Researcher: How does an antibody hold a mostly helical surface where greasy side chains sit among charged ones? The target is a phage tail assembly protein from Comamonas, possibly just one domain of it.

Target sequence: MSNKTVENNDNSKSVTLDTPLTLPSGTVITTVIVRKPSAGALRGLALSDLLRLQTDAIQTILPRVTEPMIVKQEVQNLDPADLVQLGTAVSSFLLPKADRADFQSE

Starting Fv, VH and VL: VH: QVQLKQSGPGLVQPSQSLSITCTVSGFSLTSYSVHWVRQSPGKGLEWLGVIMKSGFTFYNTPFTSRLSINKDNSKSQVFFKMNSLQSNDTAIYYCARMVLRRRGQGDYWGQGTLVTVSA VL: DILLTQSPVILSVSPGERVSFSCRASQSVGNAVHWYQQRTNGSPRLLIKYTSTLLDGIPSRFSGSGSGTDFTLSINSVESEDIADYYCQQPAPLLITFGAGTKLELK

The two are predicted to dock like this:
Amino acid sequence: MSNKTVENNDNSKSVTLDTPLTLPSGTVITTVIVRKPSAGALRGLALSDLLRLQTDAIQTILPRVTEPMIVKQEVQNLDPADLVQLGTAVSSFLLPKADRADFQSE
Amino acid sequence: QVQLKQSGPGLVQPSQSLSITCTVSGFSLTSYSVHWVRQSPGKGLEWLGVIMKSGFTFYNTPFTSRLSINKDNSKSQVFFKMNSLQSNDTAIYYCARMVLRRRGQGDYWGQGTLVTVSA
Amino acid sequence: DILLTQSPVILSVSPGERVSFSCRASQSVGNAVHWYQQRTNGSPRLLIKYTSTLLDGIPSRFSGSGSGTDFTLSINSVESEDIADYYCQQPAPLLITFGAGTKLELK
């Protein structure tokens, strides 16, 4: 299993941003990988706040689970539609597997 | 034929609890979520919460402290309980199977249960 | 929360006229808007899913359009049986919200 492509699976989701993000390095990010949160990534956060897409909770967790990492300052400047897209991807991992299909694009 | 049938109308005194049973037929509770919605003159249609096919429950924020939804898959029954009712909880309460995905075929609602909380 | 604002509050039309119902979302929902009809003393009935897809048994005089934040339900020739309240809904599984509704009445 050493060469498995990491795009959309049980442990990660790929999100294409509506508004590309330019990092301080000059790198432009158009696609972000959101990884399933570990218990450590959830520290200090209420799962219900994440499931309700509360802005503060989503902004706090995104630096912990995004690749490339989007630091909190950059998360605060995301287009609102992209914040919702990324938050939805994170929150889908918090549901029982049987229920996650209701959150997937068809 | 998909149906959701609710227990009958209720008069509830202030501070009392409301209980409604939604009995479903034509589908399995292990395959579909059941949602609860109420309708009142003051707030229109208001989503209350869901019990999902796994048994996971999630409640709209104003109701988290007093709402409890349970089910018995083998009896095809969903149980709605809300505590500490006040007059502004007077409404028609519905259980429903809602379209959540683009491929969903149809939306099915119970007949509604009129709940009146006495003044 | 995603707020849905419906306008107008009341539509008064003559039979046979075309009518349109407006629903505006507080943020983009893509095409994830459903339309419901509710007749007096009836339960809500889903007419249209995902902006424009009519459910089985819904008359072809009903249509839906829109994307992003602005959505429209239309009836191309109103009939007396269409007298009802009409609601838009965004169907996010854990954040379902409804508009306040538009009442359709005949002159």

Modeller: It has to cover the nonpolar groups while leaving the charges with partners or water. In the starting model, VL CDR3 lies against target Leu51, Arg52, Leu53 and Phe103, while VH CDR2 reaches target Leu95, Pro96 and Asp99. All structures and binding effects here are computed, with no experiment behind them. Numbering is sequential along each chain, and antibody residues carry VH or VL.

Researcher: What happens with VH Leu100 to Asn and VL Pro93 to Ala?

Modeller: The predicted effect is positive, and this mutant becomes the baseline. VH Asn100 touches target Asp102 as leucine does, and an amide plausibly suits that acid better. VL position 93 moves from target Asp102 and Phe103 to Arg52 and Leu53. Target Arg52 gains a salt bridge with VL Asp1 but loses a hydrogen bond to the VH Tyr59 backbone. Either edit could be responsible.

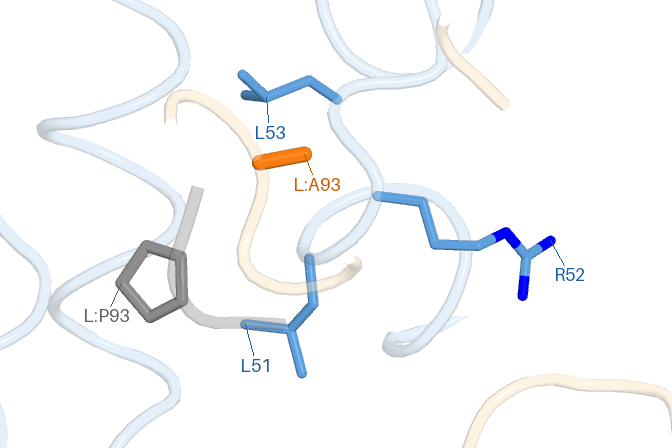
VL Pro93 to Ala near target Leu51, Arg52 and Leu53, the old binder overlaid on the new pose, with the old side chain gray, the new orange and target residues blue. The close-ups each come from a single predicted structure, whose polar contacts are dashed; the discussion ignores those that don't recur across predictions.

Researcher: And VH Ser33 to Gly, VH Arg101 to His and VL Leu94 to Tyr?

Modeller: Together they have a negative predicted effect, so the baseline stays. VL Tyr94 keeps leucine's contacts with target Leu51 and Phe103 and adds Ser91 and Leu95. VH position 101 shifts from target Ser105 to Phe103 and Gln104, and VH position 33 loses a faint touch on target Asp102. These contacts don't explain the setback.

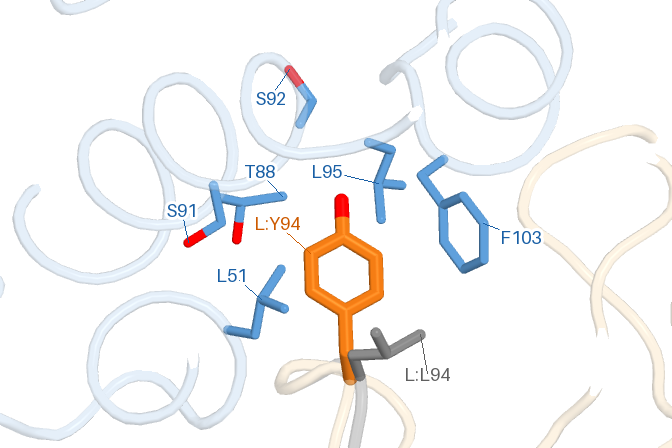
VL Leu94 to Tyr among target Leu51, Ser91, Leu95 and Phe103.

Researcher: What about VL Gly30 to Leu alone?

Modeller: Its predicted effect is positive, and it is carried forward. Glycine in this CDR1 position only grazes target Val84, whereas leucine rests on Ala81, Val84 and Gln85. The side chain probably helps by covering a largely nonpolar helix face that glycine leaves open.

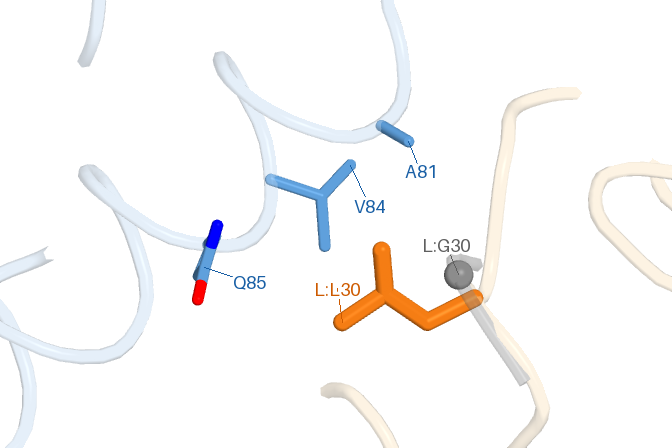
VL Gly30 to Leu beside target Ala81, Val84 and Gln85.

Researcher: Suppose we combine VL Leu30 to Tyr with VH Arg102 to Asn.

Modeller: The predicted effect is about neutral, and the baseline holds. VL Tyr30 covers the same patch and also reaches target Asp18. VH Asn102 hydrogen-bonds to the target Ala101 backbone, where arginine has no lasting contact. The extra contacts bring no net gain.

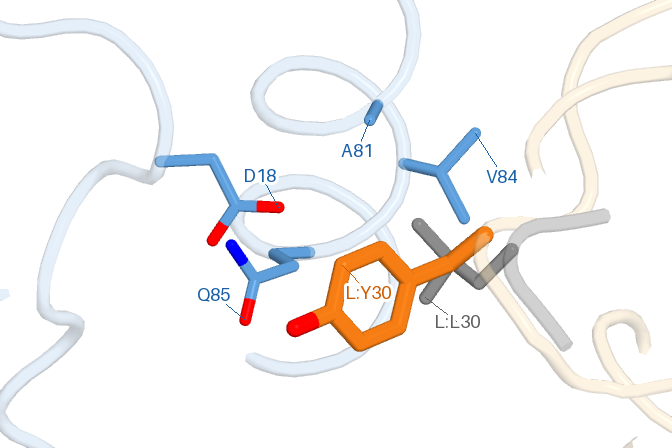
VL Leu30 to Tyr with target Asp18, Ala81, Val84 and Gln85.

Researcher: How do VH Arg103 to Tyr and VL Ser28 to Ala fare?

Modeller: For this pair the predicted effect is negative, and neither is kept. VL Ala28 settles on target Ala81, where serine brushes Pro80, Ala81 and Val84. VH position 103 has no stable target contact with either side chain, so the interface offers no clear cause.

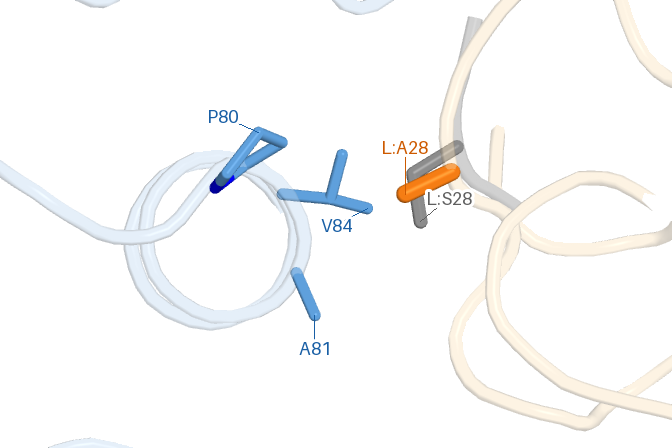
VL Ser28 to Ala near target Pro80, Ala81 and Val84.

Researcher: Take VH Phe56 to Ile, VH Phe58 to Arg and VL Ala93 to Asn.

Modeller: The predicted effect is strongly negative, and the mutant is dropped. It has no reliable pose, so only the old contacts can guide us. VH Phe56 covers target Leu95 and Pro96, VH Phe58 meets target Ser48, Leu51 and Arg52, and VL Ala93 adjoins target Arg52 and Leu53. Losing both rings may strip nonpolar cover, and the new arginine may repel target Arg52.

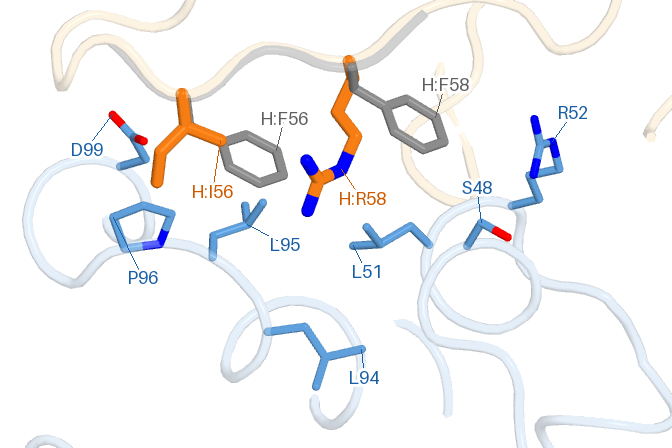
VH Phe56 to Ile and Phe58 to Arg, overlaid on the baseline pose, near target Leu51, Arg52, Leu95 and Pro96.

Researcher: What do VL Ser28 to Asn and VL Leu95 to Ile do?

Modeller: They give a positive predicted effect and join the baseline. VL Asn28 makes firmer contact than serine with target Pro80 and Ala81. VL Ile95 keeps leucine's contact with target Arg52 and adds packing and a backbone hydrogen bond with target Leu51. VH Phe58 and VL Leu94 now reach target Leu95, although VH CDR2 gives up some contacts. Better seating of VL is a plausible reason, but the edits aren't separated.

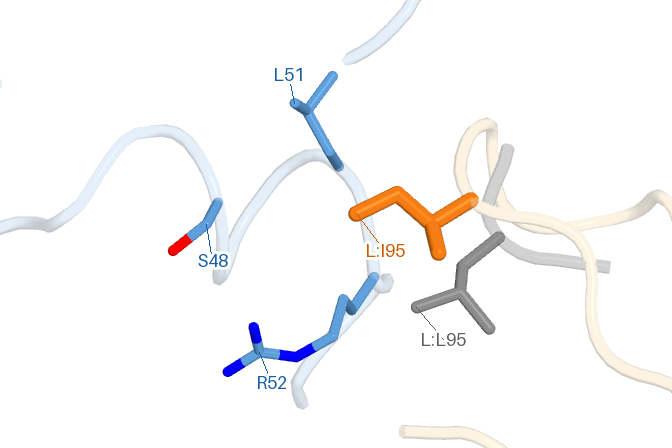
VL Leu95 to Ile beside target Ser48, Leu51 and Arg52.

Researcher: And VH Lys53 to Asn with VH Arg103 to Tyr?

Modeller: A large negative effect is predicted, so we keep the baseline. No trustworthy pose emerges. VH Lys53 forms a salt bridge with target Asp102, which neutral asparagine cannot reproduce. That loss is a reasonable suspect, though VH Tyr103 also appears in an earlier unfavorable mutant.

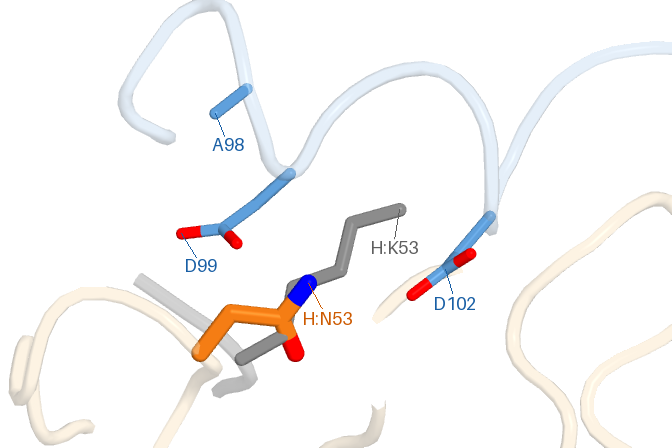
VH Lys53 to Asn, overlaid on the baseline pose, near target Ala98, Asp99 and Asp102.

Researcher: What comes of VH Phe58 to Gly and VH Asn100 to His?

Modeller: Here the predicted effect is sharply negative, and both are discarded. VH His100 stays against target Asp102 and adds a hydrogen bond, but VH Gly58 loses the ring's contact with target Leu95. VL Leu94 also leaves target Ser91. The missing nonpolar cover may outweigh the new bond.

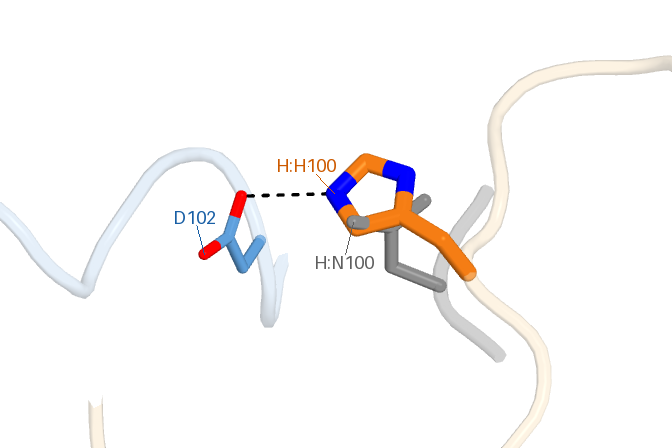
VH Asn100 to His beside target Asp102.

Researcher: Consider VH Phe56 to Gln, VL Ala93 to Val and VL Leu94 to Ile.

Modeller: This mutant's predicted effect is strongly negative, leaving the baseline in place. The pose shifts. VH Gln56 keeps target Pro96 but loses Leu95. VL Val93 gains contacts, including a backbone hydrogen bond to target Leu51, while VL Ile94 loses that same bond along with target Ser91 and Phe103. Hydrogen bonds from VH Thr61 and VL Gln27 also disappear. Branching close to the backbone may unseat VL CDR3.

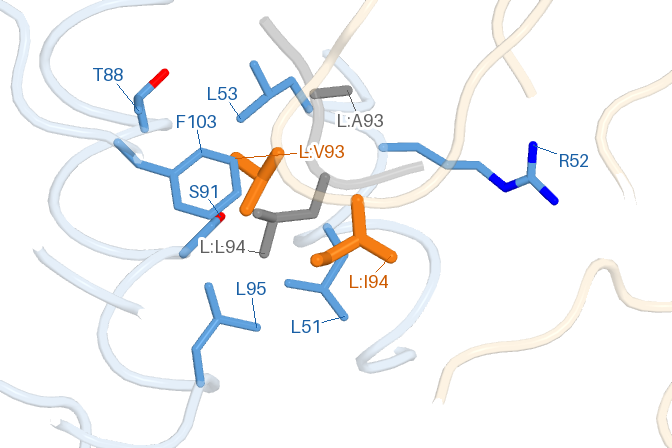
VL Ala93 to Val and Leu94 to Ile among target Leu51, Leu53, Leu95 and Phe103.

Researcher: How about VH Ser54 to Gly, VL Ala92 to Ser and VL Leu94 to Asp?

Modeller: The prediction is a large negative effect, and none is retained. The pose is too uncertain to read. Glycine removes the VH Ser54 hydroxyl that bonds to target Asp99, and VL Asp94 would bring a charge to where leucine meets target Leu51, Leu95 and Phe103. Both seem costly, whereas VL Ala92 only skims target Leu53 and Thr88.

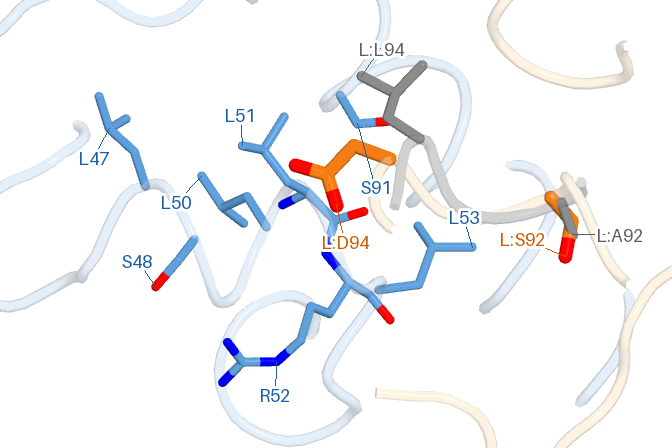
VL Leu94 to Asp and Ala92 to Ser, overlaid on the baseline pose, near target Leu51, Leu53 and Ser91.

Researcher: What if VH Lys53 to Asn comes with VL Leu30 to Ile?

Modeller: The predicted effect is heavily negative, so the baseline stands. There is no dependable pose. VL Leu30 lies on target Ala81 and Val84, and isoleucine keeps its nonpolar character. Suspicion falls more on losing the salt bridge to target Asp102, since both mutants with VH Asn53 lack a clear pose, though neither isolates it.

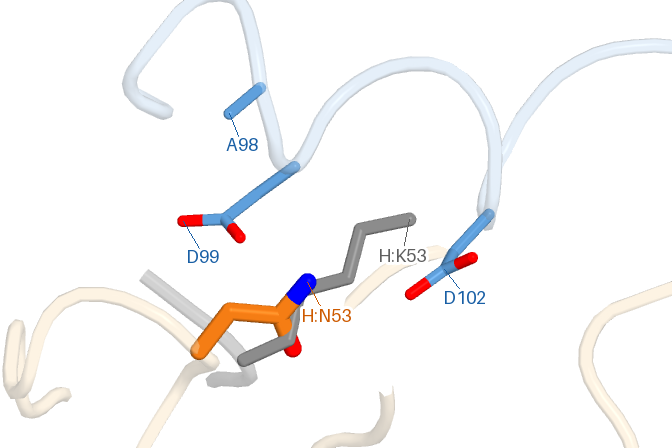
VH Lys53 to Asn, overlaid on the baseline pose, with target Asp99 and Asp102.

Researcher: And VH Arg102 to Lys by itself?

Modeller: Essentially no change is predicted, and arginine stays. It just grazes target Glu106, while lysine finds no regular partner. Both are positively charged, and that glancing contact seems to matter little.

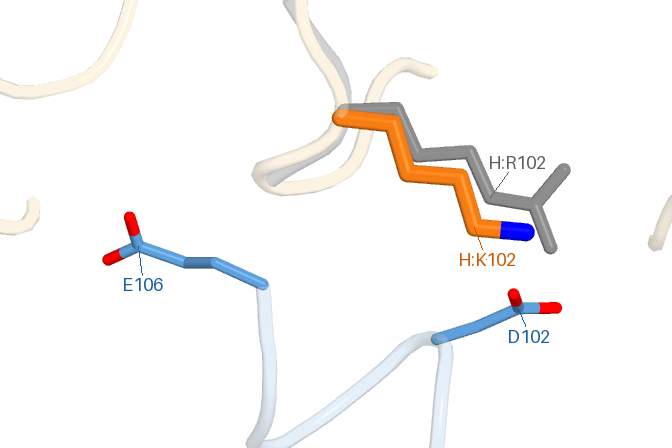
VH Arg102 to Lys near target Asp102 and Glu106.

Researcher: What follows from VH Gly106 to Asp, VL Thr51 to Ala and VL Ala92 to Val?

Modeller: The predicted effect is positive, and all three enter the baseline. VL Val92 turns alanine's light touch on target Leu53 into proper packing. The other two positions have no persistent target contact before or after, yet target Asp102 gains a backbone hydrogen bond with VH Arg101 and a salt bridge with VH Arg102. VH Asp106 might reshape CDR3, but no single edit can take the credit.

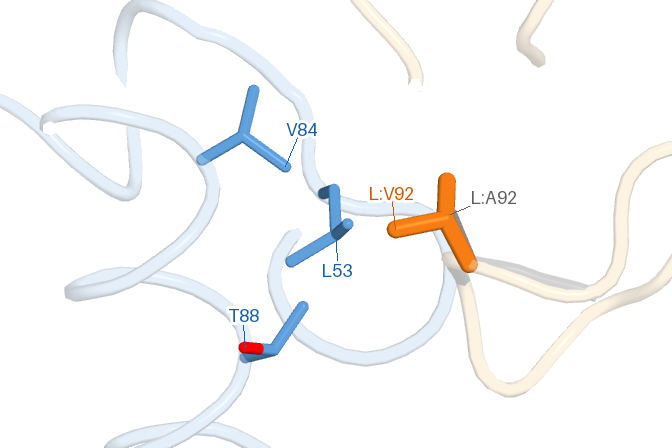
VL Ala92 to Val near target Leu53, Val84 and Thr88.

Researcher: And VH Ser54 to Phe, VH Arg101 to Asn and VL Leu30 to Tyr?

Modeller: Their predicted effect is strongly negative, and the baseline is unchanged. No convincing pose remains. Phenylalanine cannot replace the VH Ser54 hydroxyl at target Asp99, and asparagine may disturb the contacts of VH Arg101 with target Asp102 and Gln104. VL Tyr30, replacing leucine on the target Val84 patch, appears earlier in a neutral mutant, so the VH edits seem likelier causes.

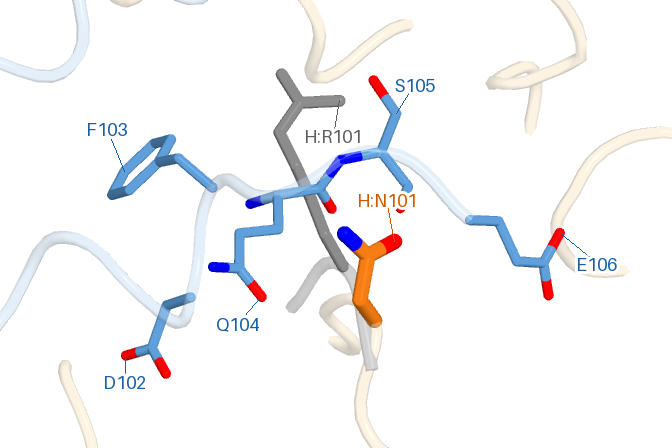
VH Arg101 to Asn, overlaid on the baseline pose, near target Asp102, Phe103 and Gln104.

Researcher: Which design comes out best overall?

Modeller: The current baseline, which is predicted to bind far better than the start and has a confidently modelled interface. It carries VH Asn100 and Asp106, with VL Asn28, Leu30, Ala51, Val92, Ala93 and Ile95.

Final Fv: VH: QVQLKQSGPGLVQPSQSLSITCTVSGFSLTSYSVHWVRQSPGKGLEWLGVIMKSGFTFYNTPFTSRLSINKDNSKSQVFFKMNSLQSNDTAIYYCARMVNRRRGQDDYWGQGTLVTVSA VL: DILLTQSPVILSVSPGERVSFSCRASQNVLNAVHWYQQRTNGSPRLLIKYASTLLDGIPSRFSGSGSGTDFTLSINSVESEDIADYYCQQPVALIITFGAGTKLELK

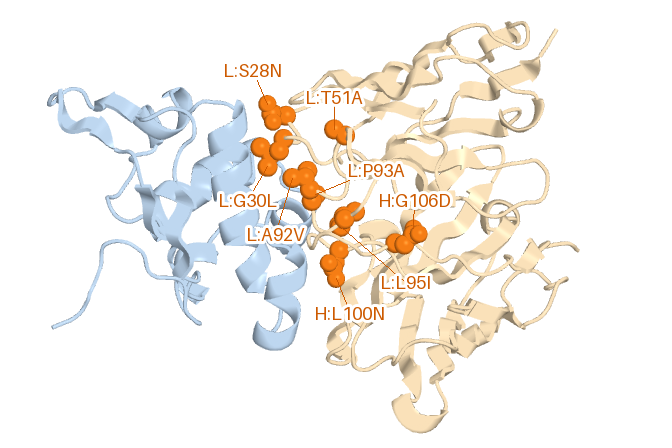
The final complex, with the target pale blue, the binder pale orange and side chains that differ from the start as orange spheres.

Researcher: So what does this target want from a binder?

Modeller: The predictions favor nonpolar cover with well-placed polar partners. Leucine at VL 30 covers the target Val84 patch, the only gain traced to a single edit. VL Val92, Ala93, Leu94 and Ile95 fit around target Leu51 and Leu53, with backbone bonds to Leu51, while VH Phe56 and Phe58 cover target Leu95.

On the polar side, they favor the VH Ser54 hydroxyl at target Asp99, and VH Lys53, Asn100 and Arg102 around target Asp102. VL Asp1 and VH Thr61 partner target Arg52.

Judging from combined edits, they argue against removing the VH CDR2 rings, hydroxyl or positive charge, and against putting an acid at VL 94. Extra contacts alone do not ensure better predicted binding.